The target is a GNAT family N-acetyltransferase from the Terrabacteria group.

Target sequence: MVTLRALSPDDAPALARVYSGASTRHTTGKPLTLDQAHDKIRTALARAAETPRAQWSWGILTDDELIGLIALRRRAPSMGTISYILREDSWDNGYATLAADQVVSIAFTTAGLNRLEAMHHPDNPASGRVLIKAGFTRVGTSDRHTDDGTTVPYQTYALQKP

Starting binder: SKEEEVKELNEELYAEAKVDDDVFKKSFRGIMKNTDFSDPKKRKKAVEDVIKLVEDFAELTPKMEKIMKKLEKLVNQ

Predicted starting complex, target first:
Amino acid sequence: MVTLRALSPDDAPALARVYSGASTRHTTGKPLTLDQAHDKIRTALARAAETPRAQWSWGILTDDELIGLIALRRRAPSMGTISYILREDSWDNGYATLAADQVVSIAFTTAGLNRLEAMHHPDNPASGRVLIKAGFTRVGTSDRHTDDGTTVPYQTYALQKP
Amino acid sequence: SKEEEVKELNEELYAEAKVDDDVFKKSFRGIMKNTDFSDPKKRKKAVEDVIKLVEDFAELTPKMEKIMKKLEKLVNQ
């Protein structure tokens, strides 16, 4: 059982713990400091307040403990992207799929979108399995630059509103 | 110089996009860190890569489009 709720500034310590260890490998690359977690929350709240709304960011909770972050970002009037991160000790419990299912529902109803896209690093096939379980279809690759000057063929996925 | 002006406009476009996504941030830093902006062909490629990155992660605004047009002018002349 997972629940989603909006982030608040009080979530910064828990969010910093989400961004630690192996969870950062293909995201930030480094653990977040507490100040960086505060900055991430502040930015998410600012984008949630835009008109039209640019971003929805939720804490992923189990037993009232924040174990991850999932975000929906508007990319066009009717299209958005989903991304998520879970704290390493919460992996392999189906939590990401349960969170993604909730966000897909919100995206196609309350947010008024009709298409979602997502991507993952090729070395993170678990993320692809989450997307497939949430109804996404793999549609290709997109090359992204890395810090060391190489490019990586990120695996891309899409989901149309039924 | 064109080198410095392109770098400044790339940074301005990045800031204006207001994307809070880790892949976006990492990819932008990678382009800026690893490009030899003194080479006109590599500078042009970096501009193209930054524009595509922003288009992939952000809803475009008139202000962003204006910055993109300035960048394209600088690297295509």

Every structure and every verdict on binding here comes from prediction, not measurement.

How should the binder's E59R variant be labelled for binding: gain, loss or neutral? A predicted loss. The binder's Glu59 sits in a loop against the target's Ala76, and with arginine there, no reliable bound arrangement emerges. A positive charge may be unwelcome so near the target's Arg74 and Arg75. The starting design remains the running best.

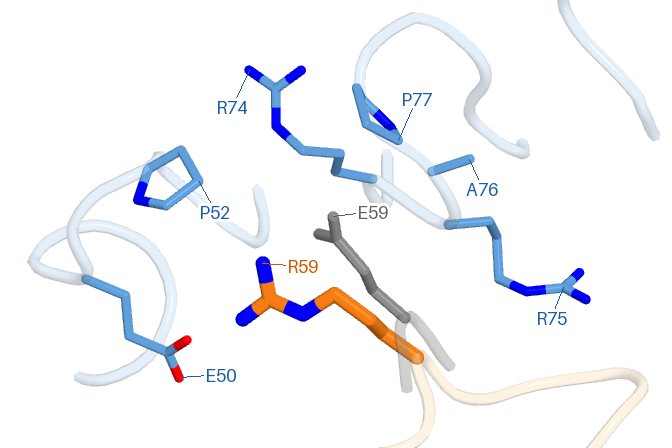
E59R, with the old side chain in gray, the new one in orange, and target residues including Arg74, Arg75 and Ala76 in blue. Dashes in these pictures mark polar contacts in a single prediction; the discussion ignores those that don't recur across predictions.

With E59Y, is binding to the target tightened or loosened? Tightened, going by the prediction. Where glutamate meets only the target's Ala76, tyrosine lies against Pro52 and the whole stretch from Arg74 to Pro77. A broad, uncharged ring probably suits this patch because it can cover prolines and the hydrocarbon parts of arginines without repulsion. Tyr59 joins the running best.

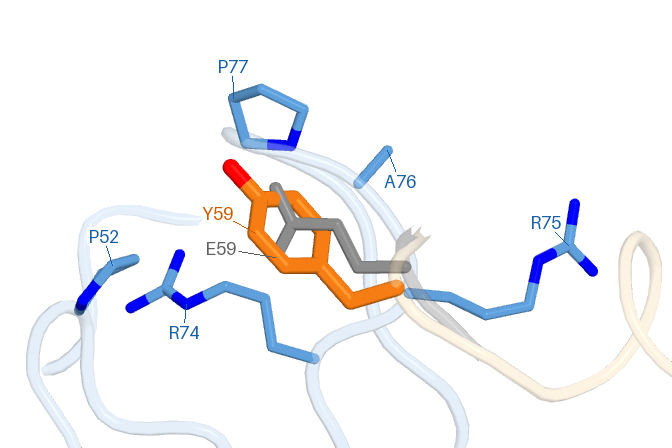
E59Y beside the target's Pro52, Arg74, Arg75, Ala76 and Pro77.

Would K18L+F57L+A58E be a gain or a loss for binding? A large predicted loss. In the running best, loop residue Lys18 leans on the target's Arg47 and makes a backbone hydrogen bond with it. The binder's Phe57, in helix 3, rests on the target's Met119 and Arg144, while its neighbour Ala58 grazes the target's Arg75. The variant cannot be placed with confidence, and no single swap can be blamed. All three are dropped.

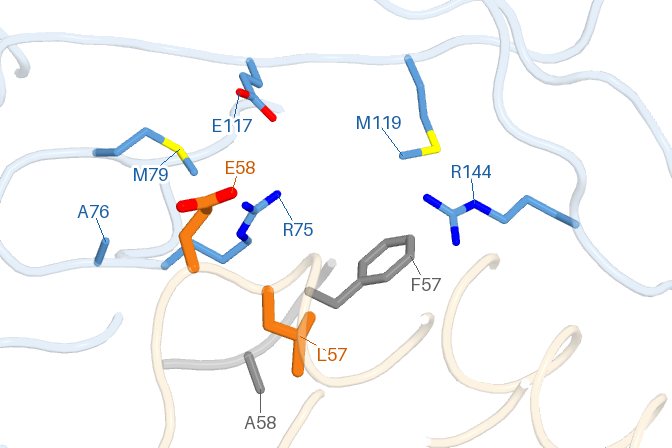
A58E and F57L overlaid on the earlier design's pose, near the target's Arg75, Met119 and Arg144.

Is S27D a gain, a loss or neutral for binding? A loss, and a large one, as modelled. Ser27, in the binder's helix 2, hydrogen-bonds to the backbone of the target's His145. Aspartate adds a charge and removes a hydroxyl that can donate a hydrogen bond, but without a dependable model of the complex, the cause stays open. The running best is unchanged.

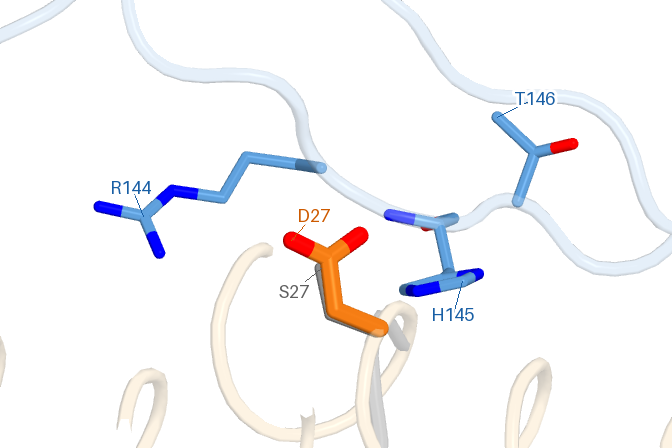
S27D overlaid on the earlier design's pose, with the target's Arg144, His145 and Thr146.

Does K18N+T35S+E55K tighten or loosen binding? It tightens it, by the look of the model. The binder's Asn18 keeps the backbone hydrogen bond with the target's Arg47 but no longer leans on it. Binder position 55, in helix 3, goes from a backbone hydrogen bond with the target's Arg75 to a glancing touch, and loop position 35 has no lasting contact either way.

Elsewhere, hydrogen bonds appear from the binder's Asp20 to the target's Gln55, and from the binder's Lys33 to the backbone of the target's Asp147. The benefit may therefore be indirect, and it cannot be assigned to one swap. All three are carried forward.

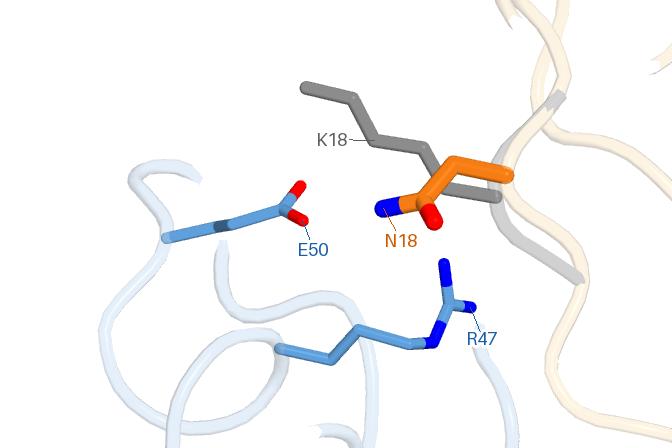
K18N beside the target's Arg47 and Glu50.

On this new background, would S27D be a gain or a loss? Neither one: predicted binding is about the same. The binder's Asp27 trades serine's bond to the target's His145 backbone for a salt bridge with Arg144, contact with Thr146 and a hydrogen bond to the Asp147 backbone. It also comes close to that aspartate's negative charge.

Other contacts shift too: the binder's Asp22 gains a hydrogen bond to the target's Tyr19, while the binder's Val23 leaves the target's Tyr154. These effects may roughly cancel, and Ser27 stays for now. The same swap can evidently fare very differently as the rest of the binder changes.

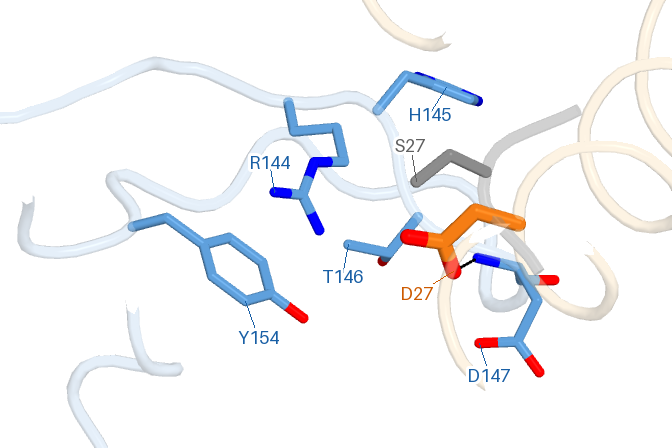
S27D among the target's Arg144, His145, Thr146, Asp147 and Tyr154.

Which label fits G30A+A58V+L60P: gain, loss or neutral? A heavy loss in predicted binding. Beforehand, the binder's Gly30, in helix 2, just brushes the target's Thr146 and Asp147. In the loop after helix 3, Ala58 skims the target's Arg75 and Leu60 has no steady partner. The variant yields no convincing complex. Added bulk or proline's constrained backbone could be responsible, but this step does not separate them, and none of the swaps is kept.

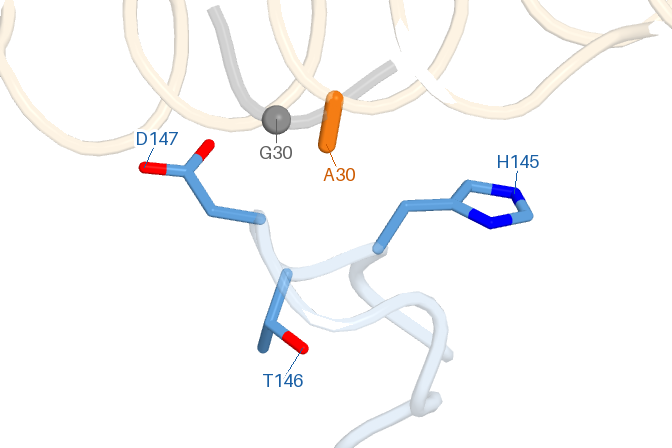
G30A next to the target's His145, Thr146 and Asp147.

With E11Y, is binding tightened or loosened? Tightened, according to the prediction. Position 11 lies in the binder's helix 1, where neither glutamate nor tyrosine holds a contact with the target. Elsewhere, the binder's Lys33 loses its hydrogen bond to the target's Asp147 backbone, so the contacts do not explain the gain. Tyr11 enters the running best.

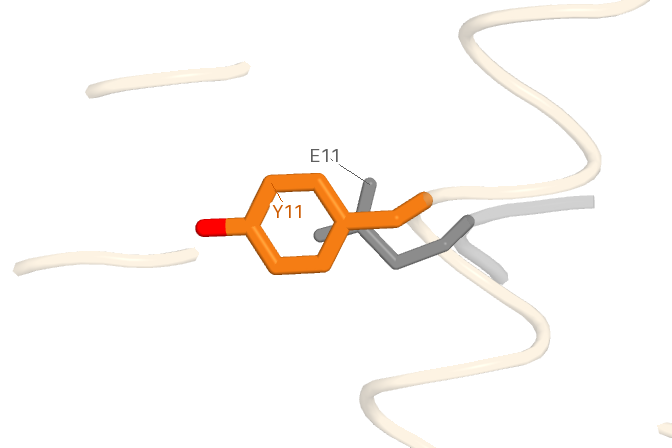
E11Y, with no target residue near enough to be drawn.

Would I31Q be a gain or a loss for binding? A computed loss. Ile31, in the binder's helix 2, sits against the target's His145. Glutamine keeps that contact and adds a hydrogen bond, and further bonds form from the binder's Asn34 and Lys52 to the target's Thr146 backbone and Ser142, respectively. Extra hydrogen bonds need not help: a polar group must shed water to make them, and a nonpolar neighbour may suit this histidine better. Ile31 is retained.

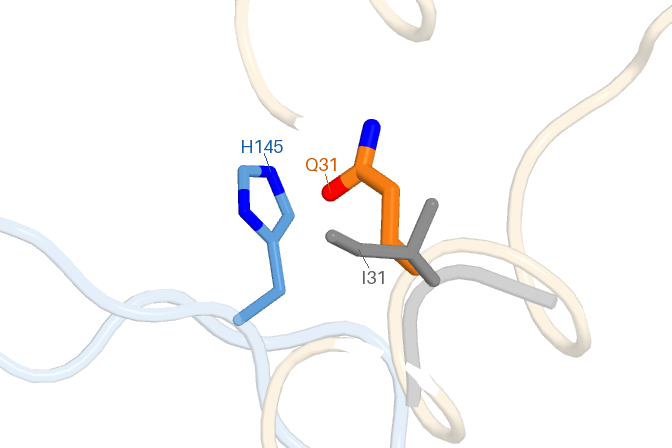
I31Q beside the target's His145.

Does I31Q+D49S+F57R count as a gain, a loss or neutral? A large predicted loss, with no trustworthy bound structure. In the running best, Ile31 and helix 3's Asp49 both touch the target's His145, the aspartate with a hydrogen bond, and the binder's Phe57 covers the target's Met119 and Arg144. Serine may be too short to reach, and arginine may repel Arg144, though the separate effects are unknown. The set is discarded.

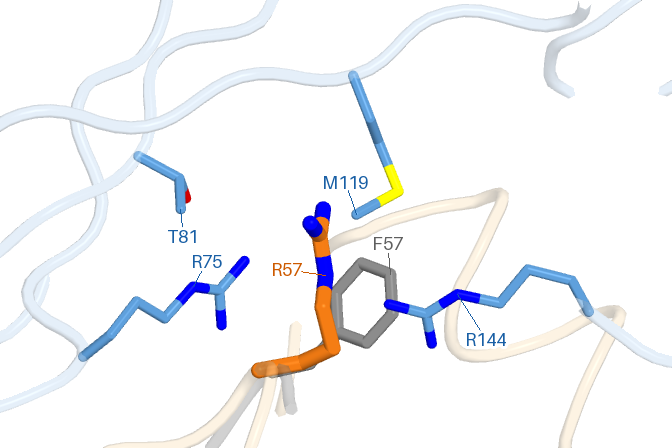
F57R with the target's Arg75, Thr81, Met119 and Arg144.

Is binding tightened or loosened by D49E? Loosened a great deal, by the look of the prediction. Like aspartate, the binder's Glu49 touches and hydrogen-bonds to the target's His145. Farther along helix 3, Asp56 loses its backbone hydrogen bond with the target's Arg75, while the binder's Phe57 gains contact with that arginine. The extra methylene may nudge the helix out of position, although these modest changes hardly account for so large a drop. Asp49 stays.

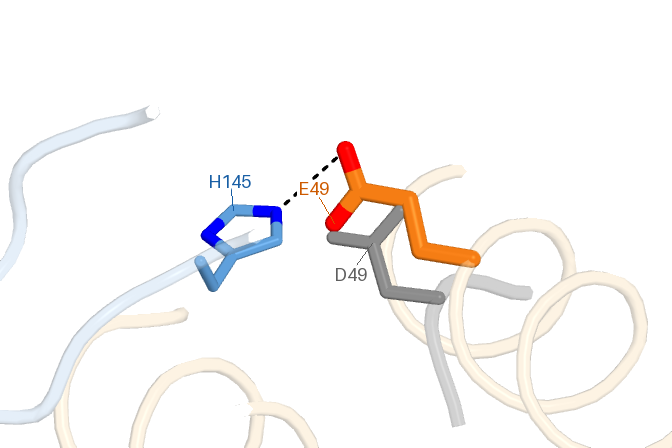
D49E beside the target's His145.

Would L53M bring a gain or a loss in binding? A large loss, as computed. Leu53, in the binder's helix 3, makes only marginal contact with the target's Arg144, and so does methionine. The contacts offer no explanation, though branched leucine might support the binder's own fold better. The running best keeps Leu53.

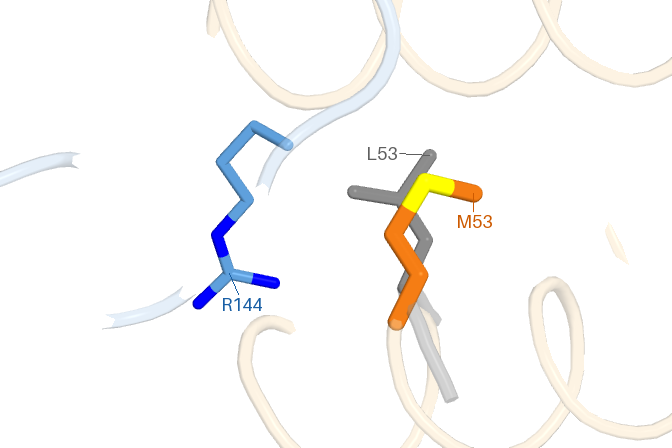
L53M near the target's Arg144.

How is F57Q best labelled: gain, loss or neutral? A predicted gain. The binder's Gln57 gives up the ring's contact with the target's Met119 but stays against Arg144 and adds a hydrogen bond to it. The binder's Val23 and Ser27 also settle against that arginine, while Asp56 stops resting on it. An amide that accepts a hydrogen bond plausibly suits the arginine's donor groups. Gln57 passes into the running best.

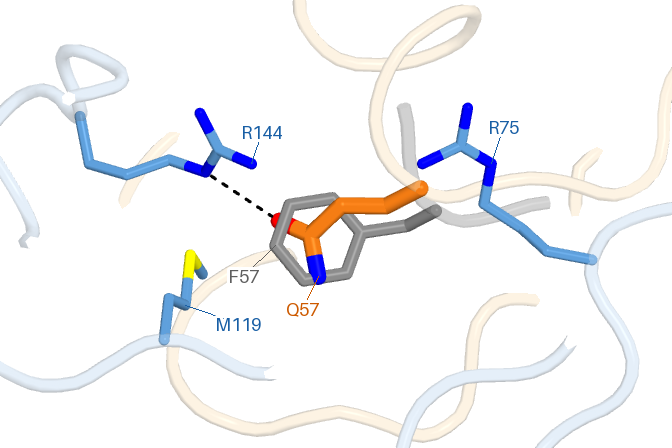
F57Q with the target's Arg75, Met119 and Arg144.

With V23F+I31H+K52Q, is binding tightened or loosened? Greatly loosened, the prediction suggests. Before the swaps, Val23 in the binder's helix 2 nestles among the target's Met119, Arg144 and Tyr154. The binder's Ile31 meets the target's His145, and Lys52 in helix 3 lies near the like charge of the target's Arg144. Afterwards, no reliable placement is found. Phenylalanine may overfill valine's space, but it is not tested alone. The running best stands.

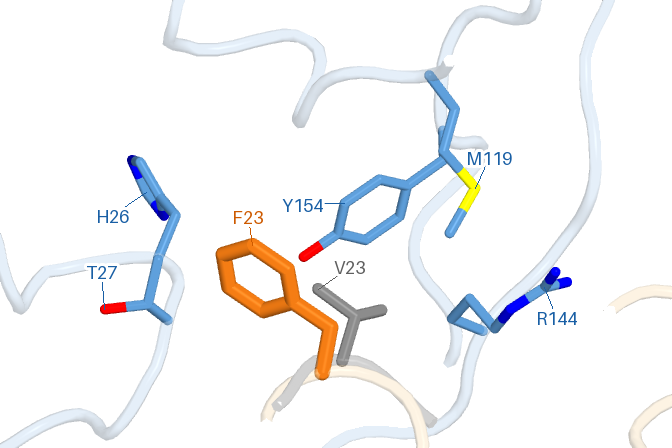
V23F overlaid on the earlier design's pose, among the target's His26, Thr27, Met119, Arg144 and Tyr154.

Would K33Q+N34W+K52Q be a gain or a loss? A large loss in modelled binding. In the running best, helix 2's Lys33 and Asn34 both hydrogen-bond to the backbone of the target's Asp147, and the asparagine also touches the target's Gly149. The variant has no credible bound pose. Disturbing those bonds or adding a bulky ring may outweigh any relief from removing the binder's Lys52 charge near the target's Arg144. None of these swaps is adopted.

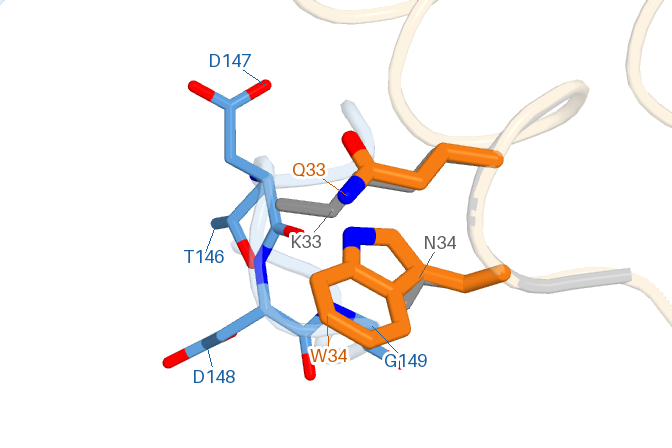
N34W and K33Q overlaid on the earlier design's pose, beside the target's Thr146, Asp147, Asp148 and Gly149.

Is S27D+Q57F+I67L a gain, a loss or neutral for binding? A predicted gain. The binder's Asp27 keeps serine's contacts with the target's Arg144 and His145 backbone, forms a salt bridge with the arginine, and gains packing and another hydrogen bond with the histidine. The restored Phe57 trades glutamine's hydrogen bond for contact with the target's Met119, which the binder's Val23 now leaves. Position 67, in helix 4, has no steady target contact before or after.

This time Asp27 shows no close approach to the target's Asp147, which may help, but the credit belongs to the swaps as a group. All three are kept.

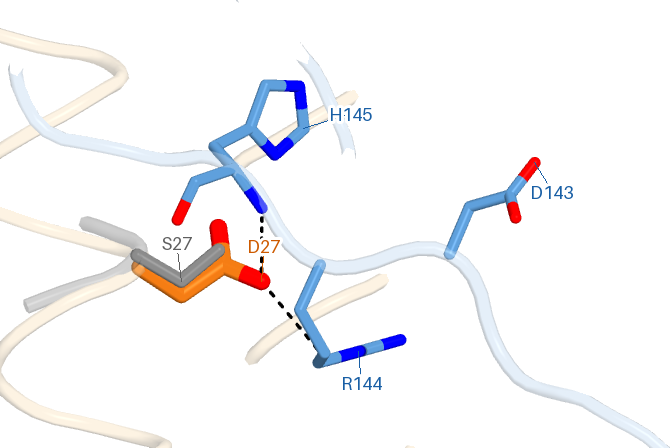
S27D with the target's Asp143, Arg144 and His145.

That step gives the best design overall, predicted to bind far better than the start, from which it differs by E11Y+K18N+S27D+T35S+E55K+E59Y+I67L.

Final binder: SKEEEVKELNYELYAEANVDDDVFKKDFRGIMKNSDFSDPKKRKKAVEDVIKLVKDFAYLTPKMEKLMKKLEKLVNQ

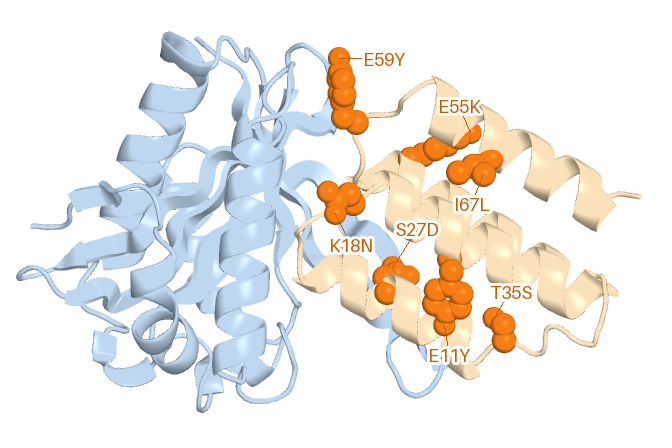
The whole final complex, with the target in pale blue, the binder in pale orange, and side chains that differ from the start as orange spheres.

For this target, the predictions favor a binder that meets basic residues with short acidic side chains. The binder's Asp20 and Asp22 pair with the target's Lys40, Asp21 with the target's Arg73, and Asp56 with the target's Arg144. Aspartate at binder position 27 can join that last pairing, though its value depends on the surrounding sequence. Around these charges, the favored binder has tyrosine at 59 to cover the target's Arg74 to Pro77, and nonpolar Ile31 with short Asp49 against the target's His145. It retains compact Val23, and Asn34 to bond with the target's Asp147 backbone. Position 57 accepts phenylalanine or glutamine against the target's Arg144, with glutamine ahead in the only direct comparison.

The predictions disfavor arginine at binder position 59, glutamine at 31, and even the conservative swaps D49E and L53M. Bulky rings at 23 or 34 and proline at 60 are also suspect, though they appear only alongside other swaps. Tyrosine at 11 is favored without any steady target contact, so positions outside the interface deserve attention too.